Student: How does a binder cover a mostly helical site where hydrophobic side chains lie among lysines and aspartates? The target is a TraR/DksA family transcriptional regulator from Gammaproteobacteria: MLSDKQVKHYYQKLMTLKQELQDDIELAQDSAKTVELDQTSTGRVSRGDALQQQAMAKAGLERDQKRFIKVIKALSRISDDDYGWCLRCDEPISEKRLEIMPEAEFCIDCEAKKETQQS

The starting binder is a nanobody: DVQLVESGGGLVQPGGSLRLSCAASGFTFSDYTHGWFRQAPGKEREFIGGIMPVAGPTYYAVSVKGRFTISRDNSKNTLYLQMNSLRPEDTAVYYCAAGESLRLRLEEHYDYWGQGTLVTVSS

Here is the predicted structure of the unmutated complex.
Amino acid sequence: MLSDKQVKHYYQKLMTLKQELQDDIELAQDSAKTVELDQTSTGRVSRGDALQQQAMAKAGLERDQKRFIKVIKALSRISDDDYGWCLRCDEPISEKRLEIMPEAEFCIDCEAKKETQQS
Amino acid sequence: DVQLVESGGGLVQPGGSLRLSCAASGFTFSDYTHGWFRQAPGKEREFIGGIMPVAGPTYYAVSVKGRFTISRDNSKNTLYLQMNSLRPEDTAVYYCAAGESLRLRLEEHYDYWGQGTLVTVSS
């Protein structure tokens, strides 16, 4: 069970992460737009290179957007006094895991099962 | 000394709007969880909504979601409750509260309370 002091610590981490992701998402959207504009320029970037750059920018954007949603959900769980519990097995998520990934929804064991089942 | 003083209550017609203010002093305003509660005659005090510290998110009771908006102005140490689409059922004494806990919904998690301001919604 997390203390109020620990929850405040993870709250601060989540708020910082939220801002960083918002900034990164905005930059990724601008970078994807810039690559699309350059595709019309003859002799600057080949079509194959431009498509690869666009695909990489889109993948990064999608990853950041998914993580942002998890951060928003984690903040909601703090407000509801539900933070720190695995959503699948209802066991505590380790402090070591929360320190690295405060937005985590599952304990390490349940996350491993989810990855195996989705392969 | 910690003080919370609500203002802005009054009589308003159904469907109308009203903005409540809660002036705070005696603590670092942005570091606290802030909440709005209300108590209708003969009923228990109920949670309306709250805002988490710093630039934190807001959360609302189902009965007011979509109609009420909580905001804060850290430069004025003031919490606001914008009430729209008011109904007779919203008639109550409205209280602002502040606490160190990040848990919003229960009054035992709040350390400081205002005196209340009366809102009457009547034809």

Tutor: It must suit both greasy and charged surfaces. All structures and binding outcomes here are computed, not measured. Numbering is sequential along each chain, with no antibody scheme. Each mutant is built on and compared with the best design so far, the reference.

Student: In the binder's CDR3 loop, Arg105 forms a salt bridge with target Asp80. Is binding impaired by p.Arg105Met?

Tutor: Yes, predicted binding is impaired. No reliable pose emerges, perhaps because neutral methionine cannot pair with the carboxylate.

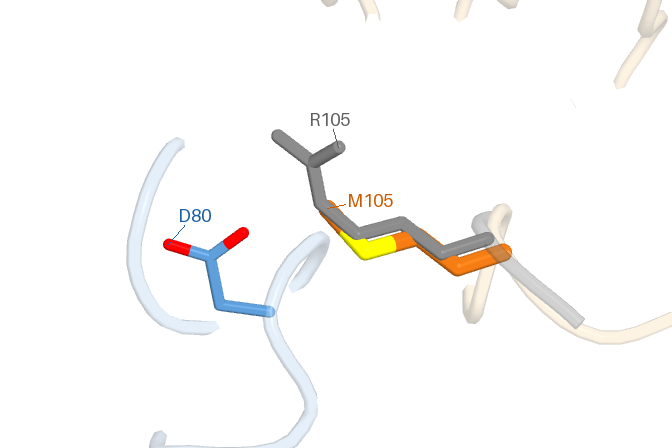
The p.Arg105Met site with target Asp80, showing the old side chain gray, the new orange and target residues blue. Dashes in these pictures mark polar contacts in a single prediction; some don't hold up in repeat predictions, and the text doesn't count them.

Student: Binder Arg103 bridges target Asp4 and Asp81. Does p.Arg103Asn enhance affinity?

Tutor: No, predicted affinity is diminished. The binder's placement is uncertain, leaving the cause open.

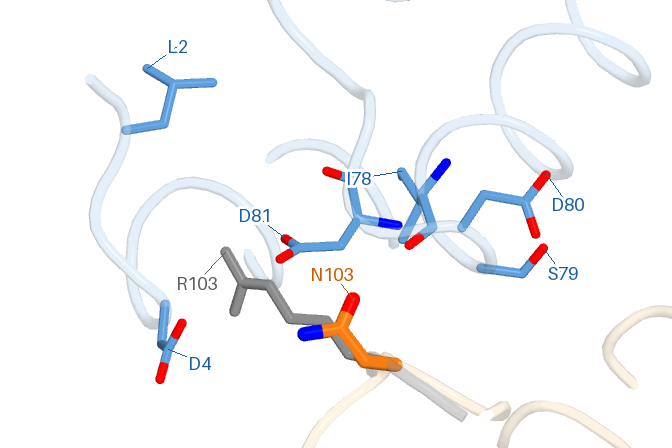
Substitution p.Arg103Asn with target Asp4 and Asp81.

Student: Binder Leu104 rests against target Ser79. What does p.Leu104Phe do to affinity?

Tutor: It reduces predicted affinity, with no dependable pose. The ring may be too bulky here.

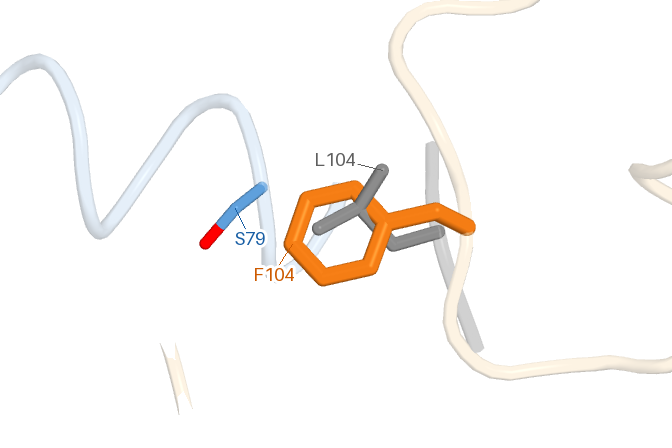
Substitution p.Leu104Phe with target Ser79.

Student: Compare p.Arg103Met with the reference, whose arginine pairs with target Asp4 and Asp81. Which binds more tightly?

Tutor: The reference is predicted to. The mutant cannot be placed reliably; a long, uncharged chain may suit these acids poorly.

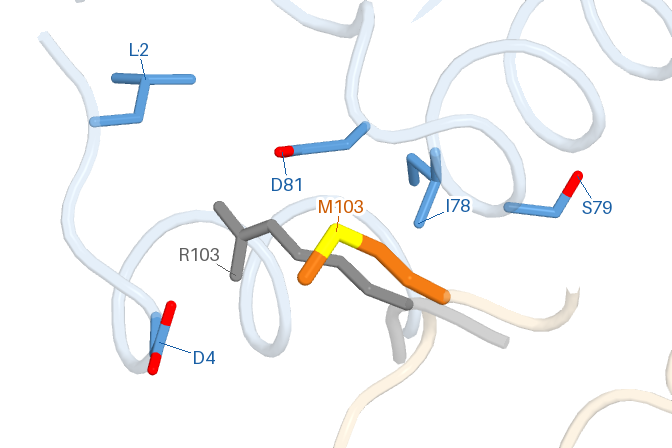
Substitution p.Arg103Met with target Asp4 and Asp81.

Student: Would p.Arg103Gly, removing that salt-bridging side chain altogether, disrupt binding?

Tutor: No, it greatly enhances predicted binding and becomes the reference. Glycine only grazes target Ile78, Ser79 and Asp81, while binder His109 gains a hydrogen bond to that aspartate. Since asparagine and methionine also remove the charge, the benefit probably comes from extra room or backbone freedom.

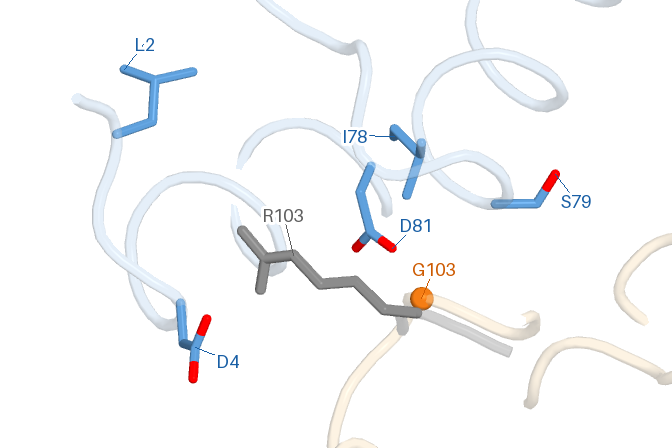
Substitution p.Arg103Gly with target Asp4, Ile78, Ser79 and Asp81.

Student: Pro57, in CDR2, brushes target Tyr11, Met15 and Leu75. Is binding impaired by p.Pro57Leu?

Tutor: Yes, severely, in the prediction, and no convincing pose remains. Proline's rigid ring may shape the loop despite touching so little.

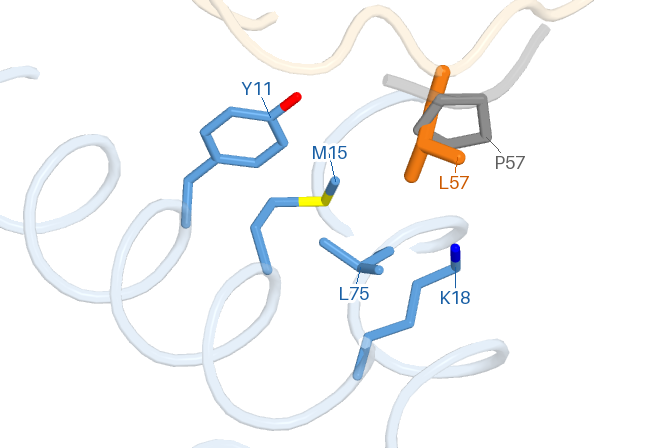
Substitution p.Pro57Leu with target Tyr11, Met15 and Leu75.

Student: Besides that proline's light contacts, binder Leu104, Arg105 and His109 bond with target Ser79, Asp80 and Asp81, respectively. Does p.Pro57Tyr/p.Leu104Ile/p.Arg105Tyr/p.His109Phe enhance affinity?

Tutor: No, predicted affinity is greatly diminished, with no trustworthy pose. Losing polar partners for the aspartates may contribute, but no substitution is isolated.

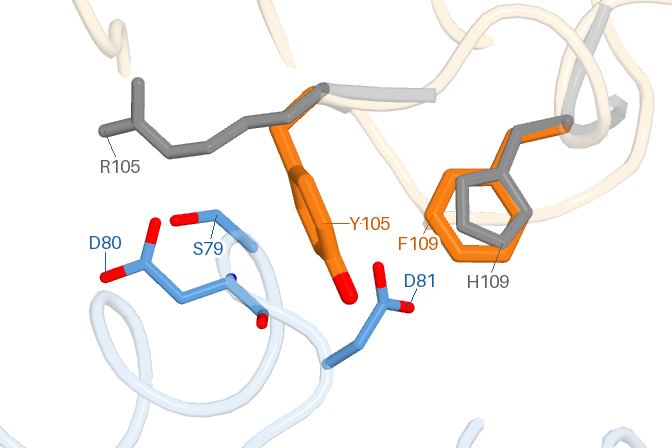
Substitutions p.Arg105Tyr/p.His109Phe laid onto the earlier design's pose, with target Ser79, Asp80 and Asp81.

Student: Binder Val54 skims target Met15, Glu100 has a backbone hydrogen bond to target Lys8, and Gly103 and Leu106 graze target Asp81. What does p.Val54Ile/p.Glu100Tyr/p.Gly103Ala/p.Leu106Arg do to affinity?

Tutor: It raises predicted affinity, and all four carry forward. Tyr100 keeps the backbone bond, Ala103 settles against target Asp81, and Ile54 and Arg106 make no steady contact. A more positive loop may suit the acidic patch, though the credit cannot be divided.

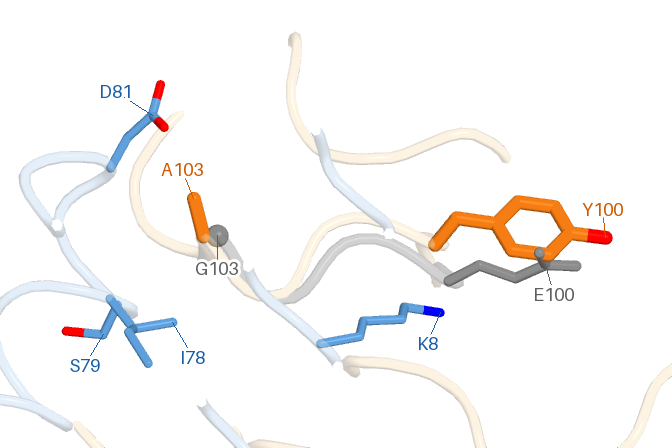
Substitutions p.Glu100Tyr/p.Gly103Ala with target Lys8 and Asp81.

Student: Binder Tyr100, Ala103 and Leu104 meet target Lys8, Asp81 and Ser79, respectively; Thr33 in CDR1 has no steady partner. Which binds more tightly, p.Thr33Ser/p.Tyr100Leu/p.Ala103Arg/p.Leu104Ile or the reference?

Tutor: The reference, by a wide predicted margin. Arg103 bridges target Asp4 and Asp81 again, but the backbone bonds to target Lys8 and Ser79 vanish, as does His109's packing against target Asp81. Added salt bridges apparently cannot guarantee a better fit.

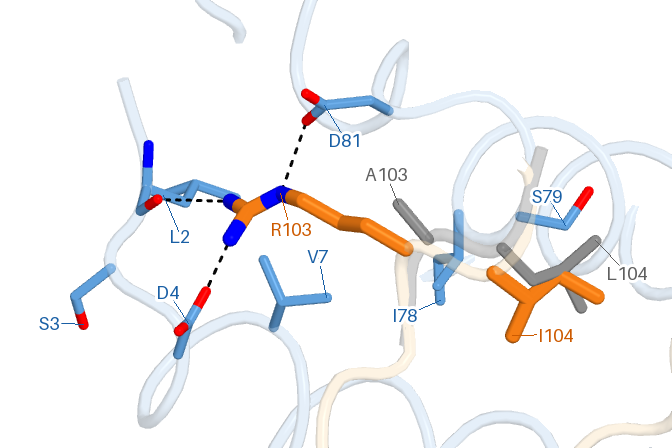
Substitutions p.Ala103Arg/p.Leu104Ile with target Asp4, Ser79 and Asp81.

Student: Binder Pro57 lightly touches target Tyr11 and Met15. Would p.Pro57Met disrupt binding?

Tutor: Yes, modelled binding weakens. Methionine reaches target Lys18 and Leu75, but binder Pro53 loses its packing against target Tyr11, and binder Tyr59 its hydrogen bond to target Ser76. Again, proline seems to position its neighbours.

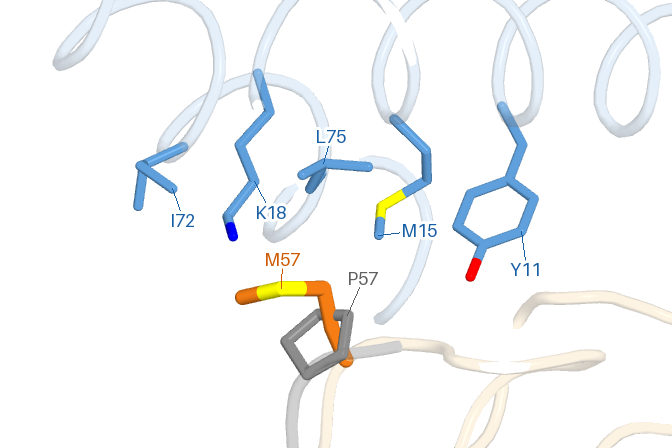
Substitution p.Pro57Met with target Tyr11, Met15, Lys18 and Leu75.

Student: Binder Leu102 nestles among target Val7, Lys8, Tyr11 and Ile78. Is binding better with p.Leu102Phe?

Tutor: No, it is predicted to be worse. Phenylalanine keeps only target Lys8 and Tyr11, and binder Tyr59 and Tyr100 lose hydrogen bonds. The flat ring probably fits this hollow less well than branched leucine.

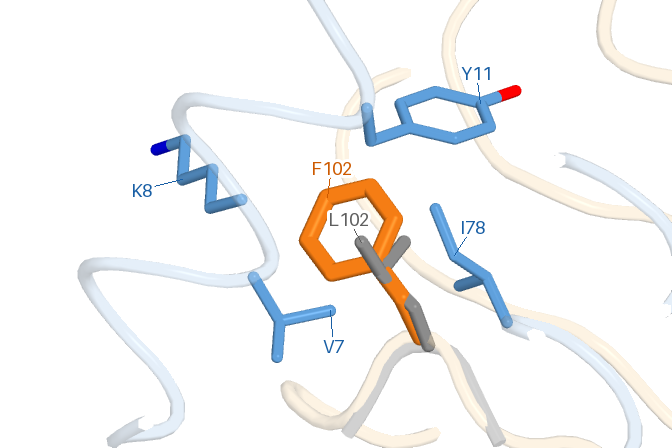
Substitution p.Leu102Phe with target Val7, Lys8, Tyr11 and Ile78.

Student: Binder Pro57 skims target Tyr11 and Met15, Leu104 bonds with target Ser79, and Ala103 and His109 lean on target Asp81. Is binding impaired by p.Pro57Leu/p.Ala103Arg/p.Leu104Ile/p.His109Ser?

Tutor: Yes, predicted binding falls sharply, without a credible pose. The proline substitution, harmful alone earlier, is one plausible cause.

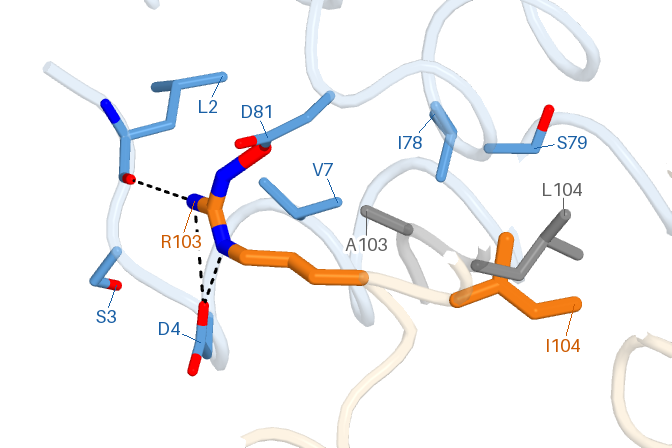
Substitutions p.Ala103Arg/p.Leu104Ile with target Asp4, Ser79 and Asp81.

Student: Binder His109 lies against target Asp81. Does p.His109Arg enhance affinity?

Tutor: Yes, predicted affinity is enhanced, making this the reference. Arginine bridges target Asp4 and Asp81, probably helped by greater reach and a more dependable charge. Binder Arg105 trades its salt bridge with target Asp80 for packing, and gains a backbone bond to target Ser79.

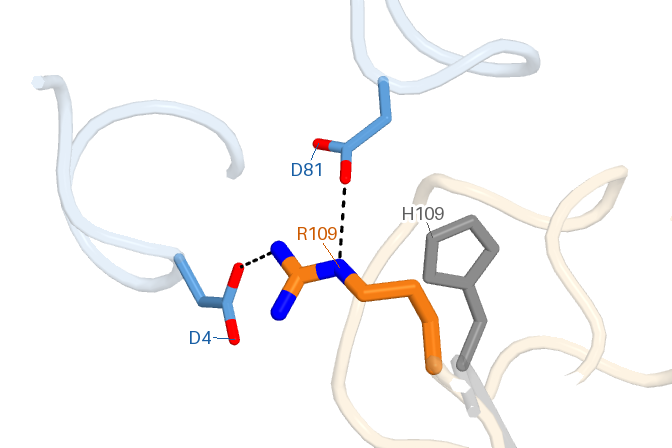
Substitution p.His109Arg with target Asp4 and Asp81.

Student: What does p.Arg109Ser, replacing that bridging arginine, do to affinity?

Tutor: It reduces expected affinity. Short, neutral serine makes no lasting contact. Binder Arg105 and Arg106 pick up salt bridges to target Asp80 and Asp81, apparently without compensating.

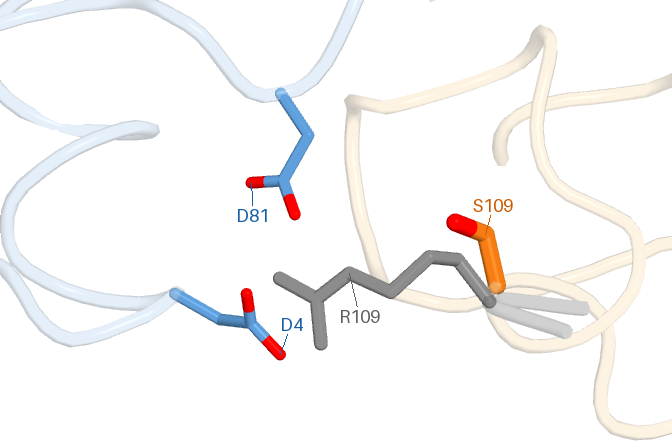
Substitution p.Arg109Ser with target Asp4 and Asp81.

Student: Compare p.Arg109Lys with the reference, whose arginine reaches both target Asp4 and Asp81. Which binds more tightly?

Tutor: Neither; the predictions look equivalent, so arginine stays. Lysine bridges only target Asp81, suggesting that a positive charge reaching this residue is enough.

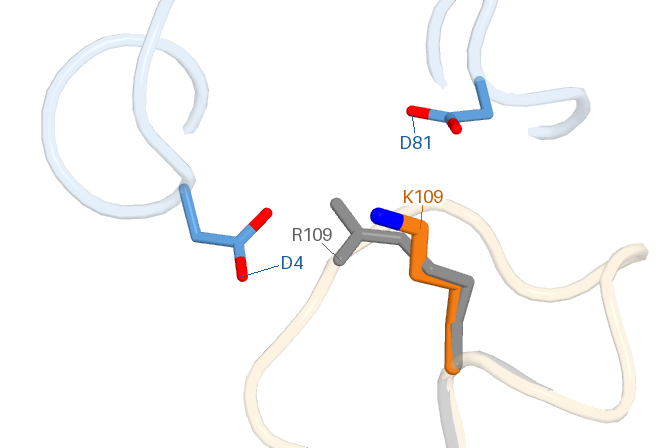
Substitution p.Arg109Lys with target Asp4 and Asp81.

Student: Binder Pro53 bonds with target Tyr11, Gly56 brushes target Tyr11 and Met15, Tyr100 contacts target Asp4 and Lys8, and Arg106 now bridges target Asp80. Would p.Pro53Tyr/p.Gly56Met/p.Tyr100Lys/p.Arg106Tyr disrupt binding?

Tutor: Yes, predicted binding is badly disrupted, and the pose is uncertain. Replacing proline and glycine may distort CDR2, though any of the four could contribute.

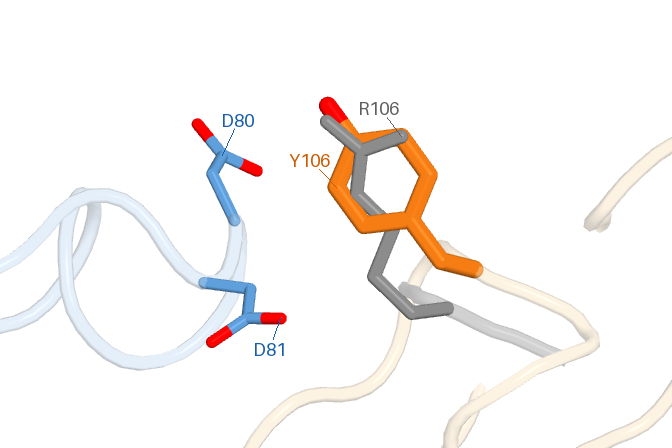
Substitution p.Arg106Tyr with target Asp80 and Asp81.

Student: With binder Gly56, Tyr100 and Arg106 making those same contacts, and Leu102 in its hydrophobic hollow, is binding better with p.Gly56Leu/p.Tyr100Ala/p.Leu102Thr/p.Arg106Ile?

Tutor: No, it is computed to be far worse, with no reliable placement. Smaller side chains at binder positions 100 and 102 may sacrifice packing, but their effects are not isolated.

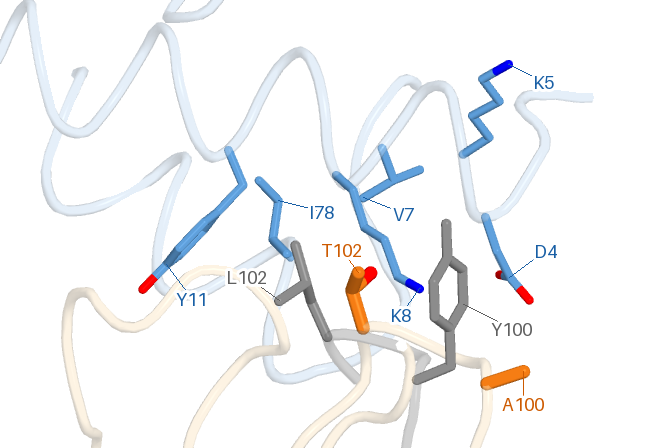
Substitutions p.Tyr100Ala/p.Leu102Thr with target Asp4, Val7, Lys8, Tyr11 and Ile78.

Student: Binder Arg106 engages both the backbone and carboxylate of target Asp80. Is binding impaired by p.Arg106Ile alone?

Tutor: No, predicted binding is preserved, and the reference stays. Isoleucine rests against target Asp80 while binder Arg105 takes over the salt bridge, which probably cushions the loss.

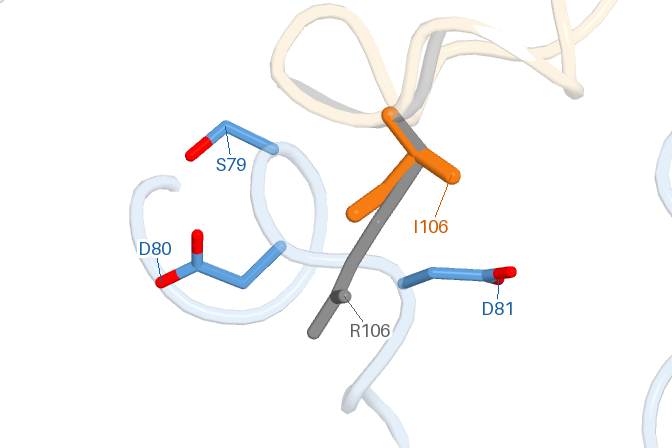
Substitution p.Arg106Ile with target Ser79, Asp80 and Asp81.

Student: Which design comes out best overall?

Tutor: The one carrying p.Val54Ile/p.Glu100Tyr/p.Arg103Ala/p.Leu106Arg/p.His109Arg, with a confidently modelled interface and far better predicted binding than the start: DVQLVESGGGLVQPGGSLRLSCAASGFTFSDYTHGWFRQAPGKEREFIGGIMPIAGPTYYAVSVKGRFTISRDNSKNTLYLQMNSLRPEDTAVYYCAAGYSLALRREERYDYWGQGTLVTVSS

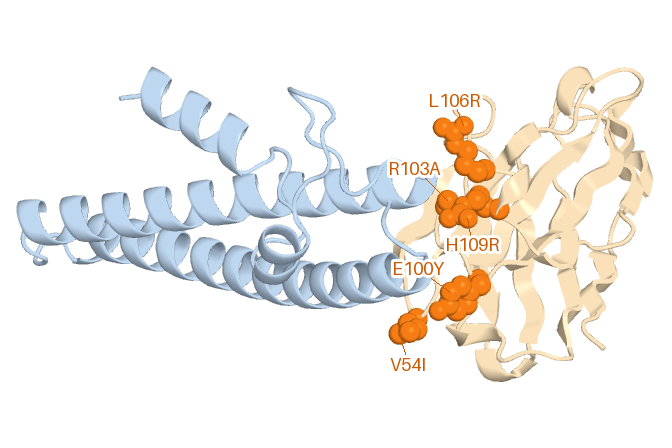
The final complex, with the target pale blue, the binder pale orange and side chains differing from the start as orange spheres.

Student: So what does this target want from a binder?

Tutor: On the hydrophobic side, the predictions favor leucine at binder position 102, against target Val7, Lys8, Tyr11 and Ile78. Binder Met52, Pro53, Tyr59 and Tyr100 add nonpolar and aromatic packing, though none is varied alone, and binder position 57 prefers proline.

On the acidic side, they favor a small residue at binder position 103, arginine or lysine at 109 for target Asp81, and apparently an arginine at 105 or 106 for target Asp80. The backbones of binder Leu104 and Arg105 hydrogen-bond to target Ser79.

In the binder, they argue against phenylalanine at 102 or 104, long side chains at 103, serine at 109, and leucine or methionine at 57.